Mutating an antibody Fv against a Brevundimonas VapC toxin

The site posed a problem of mixed chemistry: a largely helical surface where acidic and basic side chains lay close to exposed hydrophobic ones. A binder had to cover the greasy parts without stranding a charge or bringing like charges together. The target was a type II toxin-antitoxin system VapC family toxin from an unclassified Brevundimonas. Every structure and every gain or loss in binding described here came from computation, and none was checked by experiment.

Target sequence: MSFYFDASALLALLLNEPSAEYVERFMRRHDQTISVSTLCLAECSAAISGLVRMGRRSEAEVTTLLQRLDDWIDIFGDRVAILDTDVEDACGLVRRLDLKLRTPDAIHIAAARRLNARLITLDHPMAQAASLLNLDCINPADTAGEMKD

Starting Fv: VH: EVQLQESGPSLVKPSQTLSLTCSVTGDTLLADYMSWIRKFPGNKLEYMGYIYLREFRFYHPSLKSRISITRDTSKNQHYLQLSSVTTEDTATYYCANLALSYWGEGTLVTVSA VL: DIVLTQSPATLSVTPGDSVSLSCRASQSVKKKFHWYQQKSHESPRLLIKYASTRESGIPSRFSGSGSGTDFTLSINSVETEDFGMYFCQQTHNRTFTFGGGTKLEIK

Structure prediction before any mutation:
């Protein structure tokens, strides 16, 4: 069984956010294949590029971070496609008012479901929606307390 | 522009610990993801291991009991320690980024009585 | 453990010849496979990443092919600066290993 990372999990690592620690521990404890979709790549690219507009990073720093994204996916991940059927399924998911999903989140859930993969996300709303759908989902930050002695 | 530079002793006695430093200048974001590689006298390369951020490390299985890769982000430095060395550990040691697209110049370490 | 086996160990050629270097993985590494060149007194240089993508600045006479377990580096019309060691490397599933190397030498 493979893992499917959403953008929140990957961005934490790429930007060395405090929550990166939880994702690193998760990766150390688990050696399963990690799927990274083209949607995840696009979302991470947009977030990293936006750091210039927000005045948080220089253009040179963003160029290095974008290279880090590419290298991470190619070294640690398996690049996977988003299919038209994922978007069609996401249409149905966003129409479920109890899920409160935004389009990118719904597409991630649809893709993880199609791939029979475990969804890994740091986003609480996405994890909650996955639970309501009985989709196998792990938030590494939530399991950190369970893994402590 | 990125520069990687290895430093440390060029001669180490058997049974001692080999300690090397890799300094990163120019683009310090590379200091988050660093590899160590060595080249033996017979022109064989060995990937020794990497460190990724703060907790995730890979070590070559043959070295796992003897190797430690650590970092100091405030100094943009990475450290290699290889304990209980023998003459078989004589090699040129390189640091590189994780994708191995930037390499240091390498430093020859000779293990000899 | 993933073992990479390079062949031949040594390849003697005349400048202008075209050559192929082979590397086999003990299990599938998909396309997470890379080629490096190391000339005397230099650090290794990345030539080909992800089986077939040339690194920036690498001459078009170098090309890579393969997927899974069997990989080839081709050099079309070898030039005198091409002599040296060639190494394959895999990065599949967070493991990193090098092949034993092929020495490209002048005949």
């Amino acid at each position: 069984m493979s893992f499917y990372f959403d953008a929140s999990a990957l961005l934490a690592l790429l930007l060395n956010e405090p929550s990166a620690e939880y994702v690193e521990r998760f990766m150390r404890r688990h050696d399963q294949t990690i799927s990274v979709s083209t949607l995840c790549l696009a979302e991470c690219s947009a977030a990293i590029s936006g750091l210039v507009r927000m005045g948080r990073r220089s253009e040179a720093e963003v160029t290095t971070l974008l290279q880090r994204l590419d290298d991470w996916i190619d070294i640690f991940g398996d690049r996977v496609a988003i299919l038209d059927t994922d978007v069609e399924d996401a249409c149905g998911l966003v129409r479920r008012l109890d899920l409160k999903l935004r389009t990118p989140d719904a597409i991630h859930i649809a893709a993880a479901r199609r791939l029979n993969a475990r969804l890994i996300t740091l986003d609480h709303p996405m994890a909650q929606a996955a639970s309501l759908l009985n989709l196998d989902c792990i938030n590494p930050a939530d399991t950190a307390g369970e893994m402590k002695d | 522009e990125v520069q990687l530079q290895e430093s440390g002793p060029s001669l180490v006695k058997p049974s001692q610990t080999l300690s090397l430093t890799c300094s990163v200048t120019g683009d310090t974001l590379l200091a988050d993801y660093m590899s160590w590689i060595r080249k033996f006298p017979g022109n064989k390369l060995e990937y020794m291991g990497y460190i990724y951020l703060r907790e995730f490390r890979f070590y070559h299985p043959s070295l796992k009991s003897r190797i430690s890769i650590t970092r100091d982000t405030s100094k943009n430095q990475h450290y290699l320690q290889l304990s209980s060395v023998t003459t078989e550990d004589t090699a040129t040691y390189y640091c590189a980024n994780l994708a191995l697209s930037y390499w240091g110049e390498g430093t020859l370490v000779t293990v000899s009585a | 453990d993933i073992v990479l086996t390079q062949s031949p160990a040594t390849l003697s050629v005349t400048p202008g010849d075209s050559v192929s270097l082979s590397c086999r993985a003990s299990q599938s590494v998909k396309k997470k496979f890379h080629w490096y060149q190391q000339k005397s007194h230099e650090s290794p240089r990345l030539l080909i990443k992800y089986a077939s993508t040339r690194e920036s600045g690498i001459p078009s006479r170098f090309s890579g092919s393969g997927s899974g377990t069997d990989f080839t580096l081709s050099i079309n019309s070898v030039e005198t600066e091409d002599f040296g060691m060639y190494f394959c490397q895999q990065t599949h599933n967070r493991t990193f290993t090098f092949g034993g190397g092929t020495k490209l030498e002048i005949k």

Residues are numbered sequentially along each chain, not by an antibody scheme. Binder residues carry VH or VL, and all others belong to the target. Each design was built on and compared with the baseline, the best design up to that point.

Design 1. VH E55T was combined with VL F96P. VH Glu55 had formed a salt bridge with Arg25 while lying near the like charge of Glu21, and VL Phe96 had packed against Ile75. The design scored below the baseline and was dropped. VH Thr55 hydrogen-bonded to Glu24, but VL Pro96 made no lasting contact. Losing the salt bridge, the hydrophobic cover or both probably outweighed any relief from repulsion.

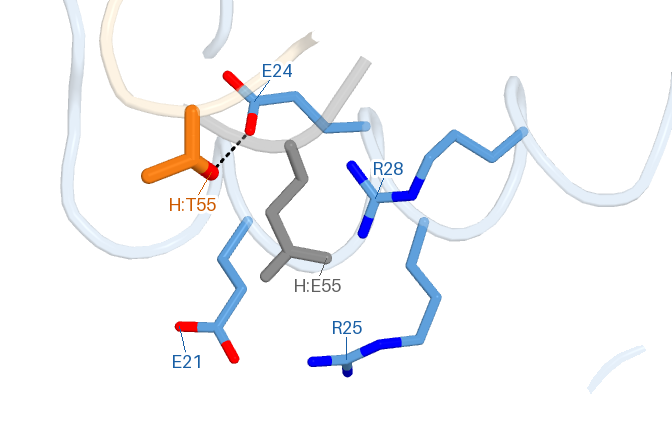
VH E55T near Glu21, Glu24, Arg25 and Arg28, with the old side chain gray, the new one orange and target residues blue. Here and below, any dashes link polar atoms that lie close in one sampled model; a bond that most other predictions lack is treated as absent in the text.

Design 2. The mutations were VH Y33E, Y52R and R54L, with VL K32A. VH Tyr33 had touched Leu13 and Arg68, and VH Tyr52 had packed against Leu13, Trp72 and Phe76. VH Arg54 had bonded to Asn16 and Glu24, and VL Lys32 to Asp78 and the backbone of Asp74 and Gly77. The calculation strongly disfavored the set, and the baseline stood. No reliable binding geometry emerged, so the loss could not be traced to any one mutation.

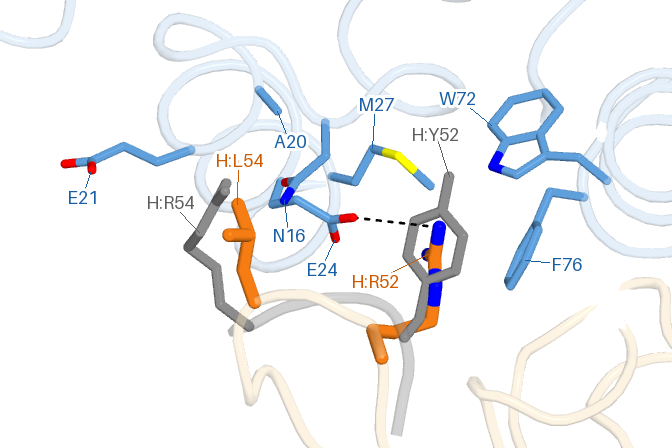
VH R54L and Y52R, with Asn16, Glu24, Trp72 and Phe76.

Design 3. VH D32W replaced a salt-bridge partner of Arg68, and VH L53K replaced a leucine lying against Leu13, Asn16 and Glu24. The pair was predicted to be harmless but no improvement, and was not kept. VH Trp32 found no stable partner, while VH Lys53 hydrogen-bonded to Asn16 and the Leu13 backbone. These bonds, and new ones from VL to Asp74, may have offset the lost salt bridge.

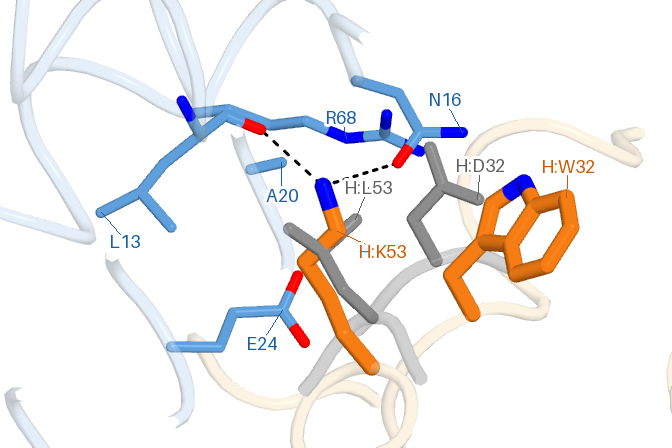
VH L53K and D32W, with Leu13, Asn16, Glu24 and Arg68.

Design 4. VH R54D reversed a charge that had engaged Asn16 and Glu24, and VL Y50N shrank a residue that had packed against and hydrogen-bonded to Asp74. The result scored level with the baseline, which stayed. VH Asp54 lost steady contact with the target, whereas VL Asn50 preserved both interactions and VL Lys49 gained a salt bridge to Asp74. The arginine's pairing with Glu24 thus appeared dispensable, at least with compensation elsewhere.

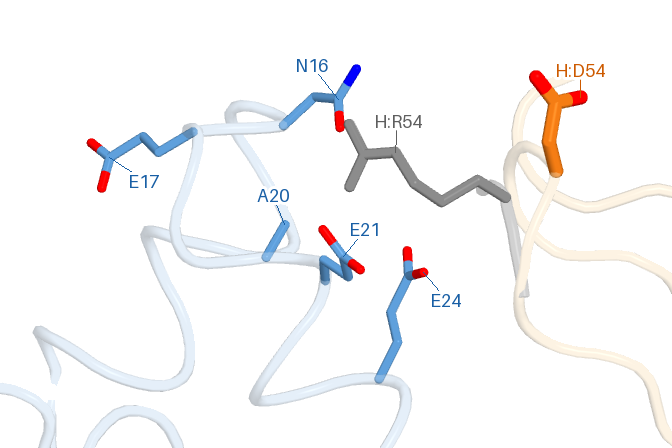
VH R54D, with Asn16, Glu17, Glu21 and Glu24.

Design 5. VH Y52V and F56M exchanged two aromatic residues. VH Tyr52 had contacted Leu13, Trp72 and Phe76, and VH Phe56 had contacted Met27, Arg28 and Phe76. The calculation had no clear preference, so neither mutation was retained. VH Val52 still reached Phe76, and VH Met56 lay against Glu24, Met27 and Arg28. Nonaromatic hydrophobic side chains apparently gave enough cover here.

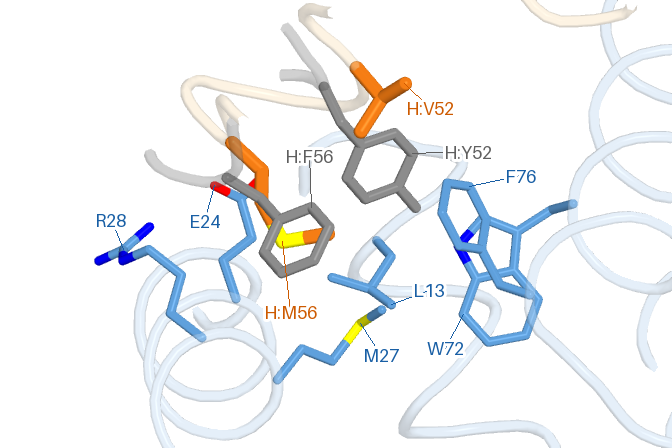
VH F56M and Y52V, with Glu24, Met27, Arg28, Trp72 and Phe76.

Design 6. VL T91E altered a threonine that had only grazed Asp74 and Ile75. It was predicted to be harmful and was discarded. VL Glu91 packed against Ile75, which put a carboxylate beside a hydrophobic side chain and near acidic Asp74. The cost of shedding water without gaining a positive partner was a plausible explanation.

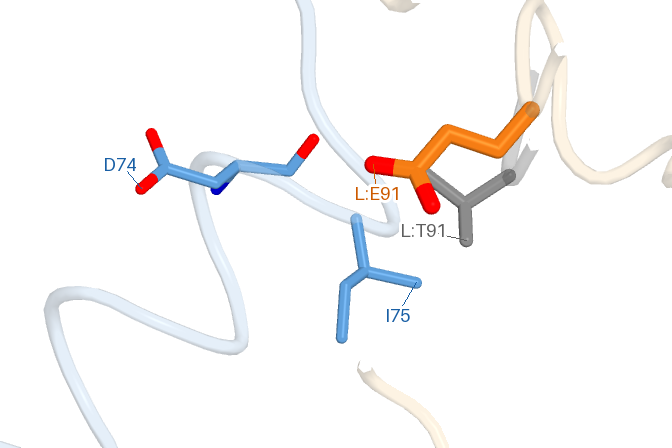
VL T91E beside Asp74 and Ile75.

Design 7. VH Y33D replaced the tyrosine that had packed against Arg68 and hydrogen-bonded to the Leu13 backbone. This design scored above the baseline and took its place. VH Asp33 formed a salt bridge with Arg68. Since the mutation stood alone, the gain belonged to it, probably because a charge pair served the arginine better than the ring had in this pose.

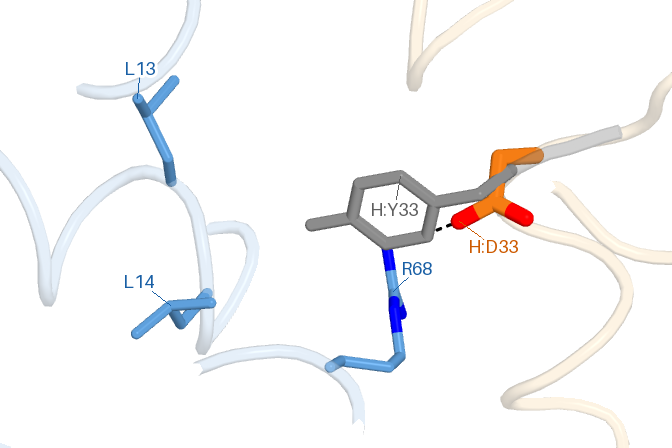
VH Y33D, with Leu13, Leu14 and Arg68.

Design 8. VH D32Q, Y50F and Y52D were joined by VL K32G. VH Asp32 had by now only brushed Arg68, VH Tyr50 had packed against Phe76, and VH Tyr52 against Trp72 and Phe76. VL Lys32 had held Asp78 and the backbone of Asp74 and Gly77. The design scored far below the baseline and was set aside. VH Gln32 and Phe50 behaved like their predecessors, but VH Asp52 sat near the like charge of Glu24 and VL Gly32 held nothing. These last two were the likelier causes, although neither was isolated.

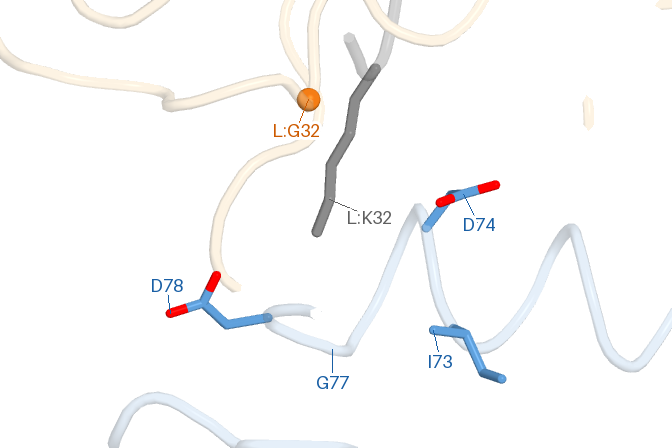
VL K32G, with Ile73, Asp74, Gly77 and Asp78.

Design 9. VH Y52L and VL K32R revisited the tyrosine on Trp72 and Phe76 and the lysine paired with Asp78. Together they were predicted to be very harmful, and the baseline was unchanged. VH Leu52 left the aromatic residues for Glu24, which lost its salt bridge to VH Arg54. VL Arg32 bonded to the backbone of Asp74, Ile75 and Gly77 but no longer paired with Asp78. Both substitutions preserved broad chemical character, yet the new geometry gave up these charge pairs, which may explain the drop.

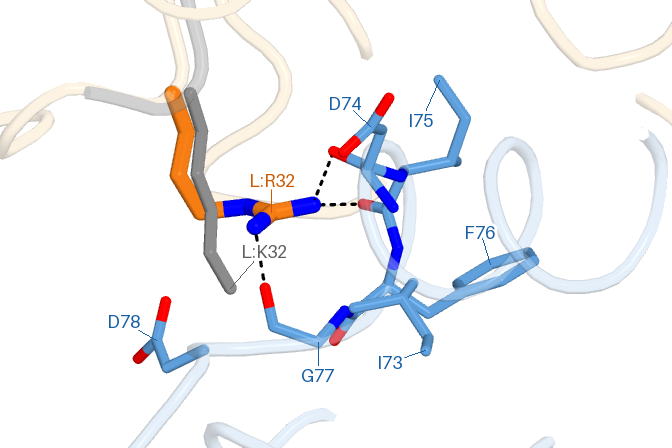
VL K32R, with Asp74, Ile75, Phe76, Gly77 and Asp78, and the old binder overlaid on the new pose.

Design 10. VH L29N was paired with VH F56W. VH Leu29 had packed against Glu61, Thr64 and Leu65, and VH Phe56 against Met27, Arg28 and Phe76. Predicted binding hardly changed, and the pair was not adopted. VH Asn29 shifted to Ala60, Thr63 and Thr64, while VH Trp56 spread over Leu13, Glu24, Met27 and Phe76. The larger ring may have compensated for the leucine, or both positions may simply have been tolerant.

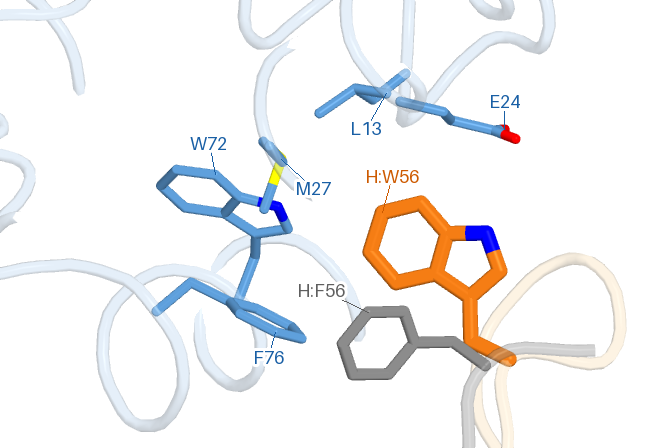
VH F56W, with Leu13, Glu24, Met27 and Phe76, and the old binder overlaid on the new pose.

Design 11. VH D27G removed a side chain that had hydrogen-bonded to Thr64. The calculation disfavored it, and the aspartate stayed. VH Gly27 made no persistent contact, and the distant salt bridge between VL Lys32 and Asp78 also disappeared. Designs 3 and 10 had lost the Thr64 bond without a net penalty, so a looser loop or altered seating of the Fv may have mattered more than that bond.

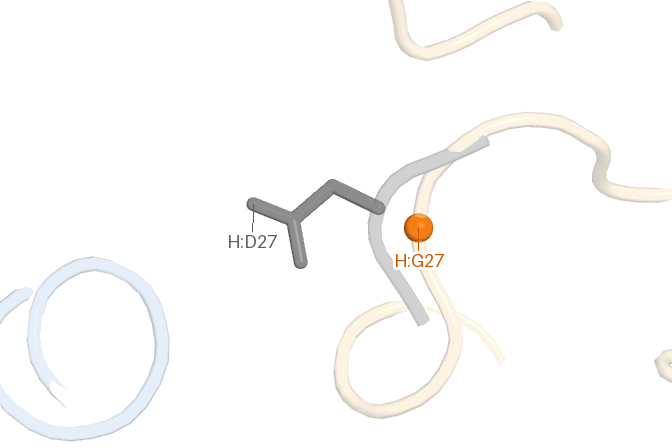
VH D27G, with no target residue near enough to be drawn.

Design 12. VH D33Y, Y52S and R54K were made with VL K30R. VH Asp33 had paired with Arg68, VH Tyr52 had covered Trp72 and Phe76, VH Arg54 had bonded to Asn16 and Glu24, and VL Lys30 had paired with Asp78. The combination was favored by the calculation and became the baseline, undoing the mutation of design 7.

The pose shifted. The restored VH Tyr33 now covered Trp72 and Phe76, VH Ser52 hydrogen-bonded to Glu24, and VH Asp32 packed against Arg68. VH Lys54 kept the Asn16 bond and lay against Ala20 and Glu24, while VL Arg30 kept the Asp78 salt bridge. The small serine may have let the tyrosine take over the aromatic patch, though no mutation could be credited individually.

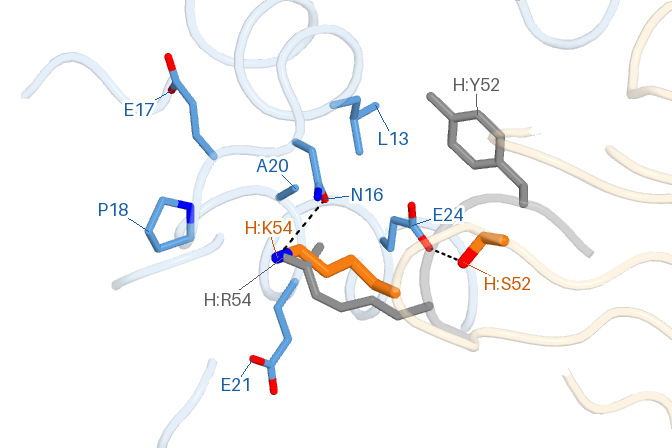
VH R54K and Y52S, with Asn16, Glu17, Ala20 and Glu24.

Design 13. VH L30A and A31V changed neighbors in the first VH loop. VH Leu30 had packed against Thr64 and Gln67, while VH Ala31 had no regular partner. The pair was predicted to be helpful, and both mutations entered the baseline. VH Ala30 only skimmed Thr64 and Arg68, and VH Val31 remained out of steady contact, so their own contacts did not explain the gain. The Fv may have settled better, since VH Leu29 gained packing against Leu65, VH Lys54 against Asn16 and VH Leu98 against Trp72.

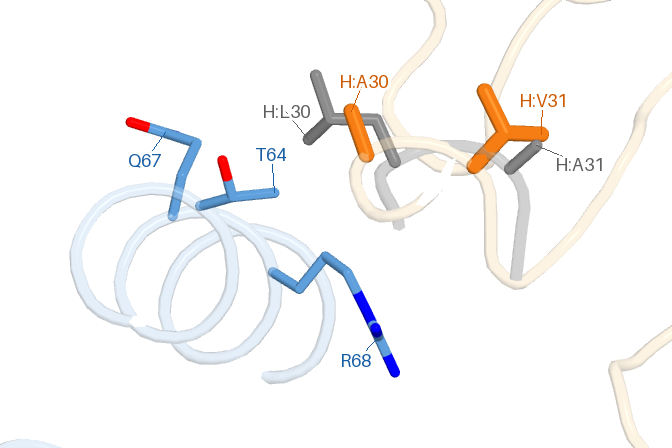
VH L30A and A31V, with Thr64, Gln67 and Arg68.

Design 14. VH L29G, Y33F and R57K were combined with VL T91W. VH Leu29 had lain against Glu61, Thr64 and Leu65, and VH Tyr33 against Trp72 and Phe76. VH Arg57 had made a backbone hydrogen bond to Arg28, and VL Thr91 had packed against Ile75 and bonded to its backbone. The set scored far below the baseline and was abandoned. VH Gly29 kept only a backbone bond to Arg68, VH Phe33 lost Trp72, and VH Lys57 scarcely reached Arg28. VL Trp91 stayed on Ile75 but bonded to the Asp74 backbone instead. Thinner packing across VH was a plausible cause, though the bulky tryptophan could also have contributed.

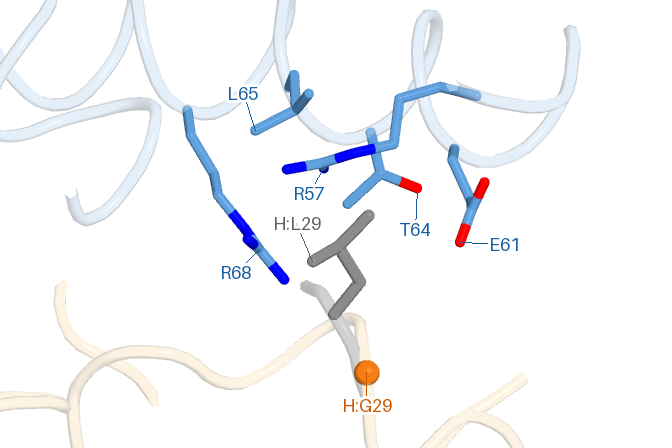
VH L29G, with Glu61, Thr64, Leu65 and Arg68.

Design 15. VL R94K replaced an arginine that had bonded to the backbone of Met27, His30, Asp31 and Gln32 and packed against Met27, Asp31, Ile34 and Phe76. The calculation rated it about equal to the baseline, and the arginine remained. VL Lys94 kept the bonds to Met27 and His30 and formed a salt bridge with Asp31. That charge pair may have made up for the wider reach of the guanidinium group.

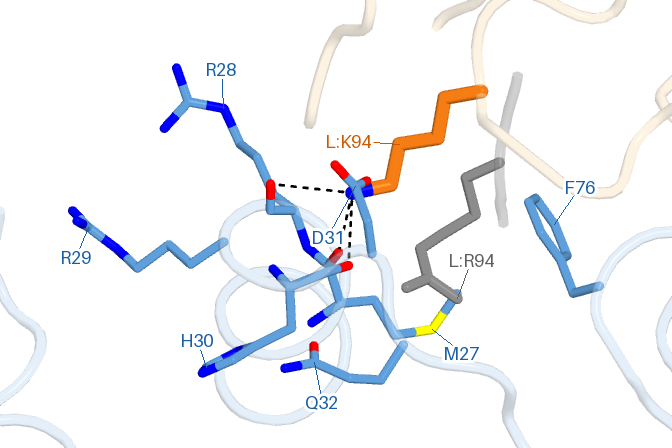
VL R94K, with Met27, His30, Asp31, Gln32 and Phe76.

Design 16. VL H34Y was paired with VL Y50S. VL His34 had packed against Ile75, and VL Tyr50 had contacted Asp74, Asp78 and Arg79. The pair was predicted to be neutral and was not carried forward. VL Ser50 was left almost out of contact, but VL Tyr34 stayed on Ile75 and bonded to the Asp74 backbone. VL Lys32 also gained bonds to the target backbone nearby, so gains and losses seemed to cancel.

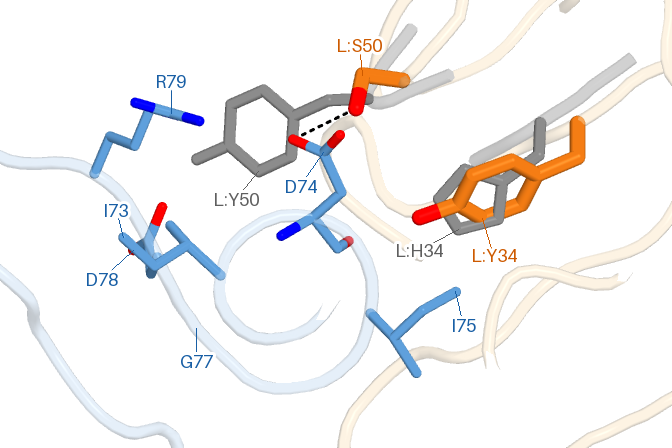
VL Y50S and H34Y, with Asp74, Ile75, Asp78 and Arg79.

Design 13 was the best overall. It differed from the start by VH L30A, A31V, Y52S and R54K and VL K30R, and it scored far above the starting Fv, with a confidently predicted interface.

Final Fv: VH: EVQLQESGPSLVKPSQTLSLTCSVTGDTLAVDYMSWIRKFPGNKLEYMGYISLKEFRFYHPSLKSRISITRDTSKNQHYLQLSSVTTEDTATYYCANLALSYWGEGTLVTVSA VL: DIVLTQSPATLSVTPGDSVSLSCRASQSVRKKFHWYQQKSHESPRLLIKYASTRESGIPSRFSGSGSGTDFTLSINSVETEDFGMYFCQQTHNRTFTFGGGTKLEIK

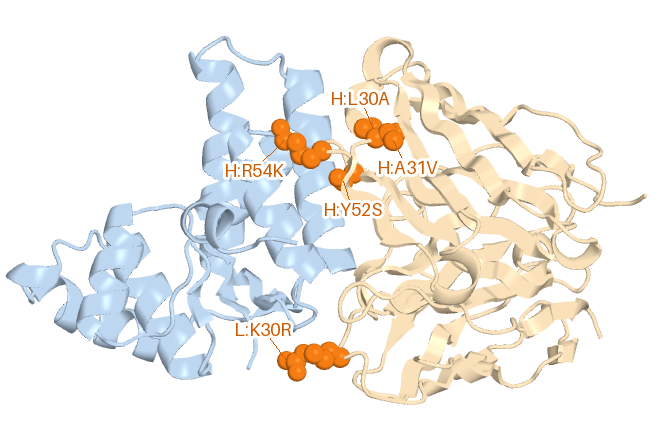
The final complex, with the target pale blue, the binder pale orange and side chains that differ from the start as orange spheres.

The predictions favored a hydrophobic center with matched polar groups around it. Trp72, Ile75 and Phe76 were covered by aromatic and aliphatic side chains, chiefly VH Tyr33, Tyr50 and Leu98 and VL Phe96, with small, neutral VL Thr91 on Ile75. Along the same helix, Arg68 suited an aspartate, at VH 32 or, in the earlier pose, VH 33, while VH Asp27 and Leu29 held the region around Thr64. Near Asn16 and Glu24, the preferred combination was a small hydrogen-bonding residue at VH 52 and lysine at VH 54, alongside VH Tyr33. Acidic Asp71, Asp74 and Asp78 were met by cations at VL 49 and VL 30, and the backbone from Met27 to Gln32 accepted either arginine or lysine at VL 94. VH 56 tolerated hydrophobic side chains of several sizes in the earlier pose.

The clearest things to avoid, each disfavored on its own, were glutamate at VL 91 and glycine at VH 27. The predictions also argued for keeping VL Lys32 and for keeping charge out of VH 52, but less firmly, because those substitutions were only ever tried in combination.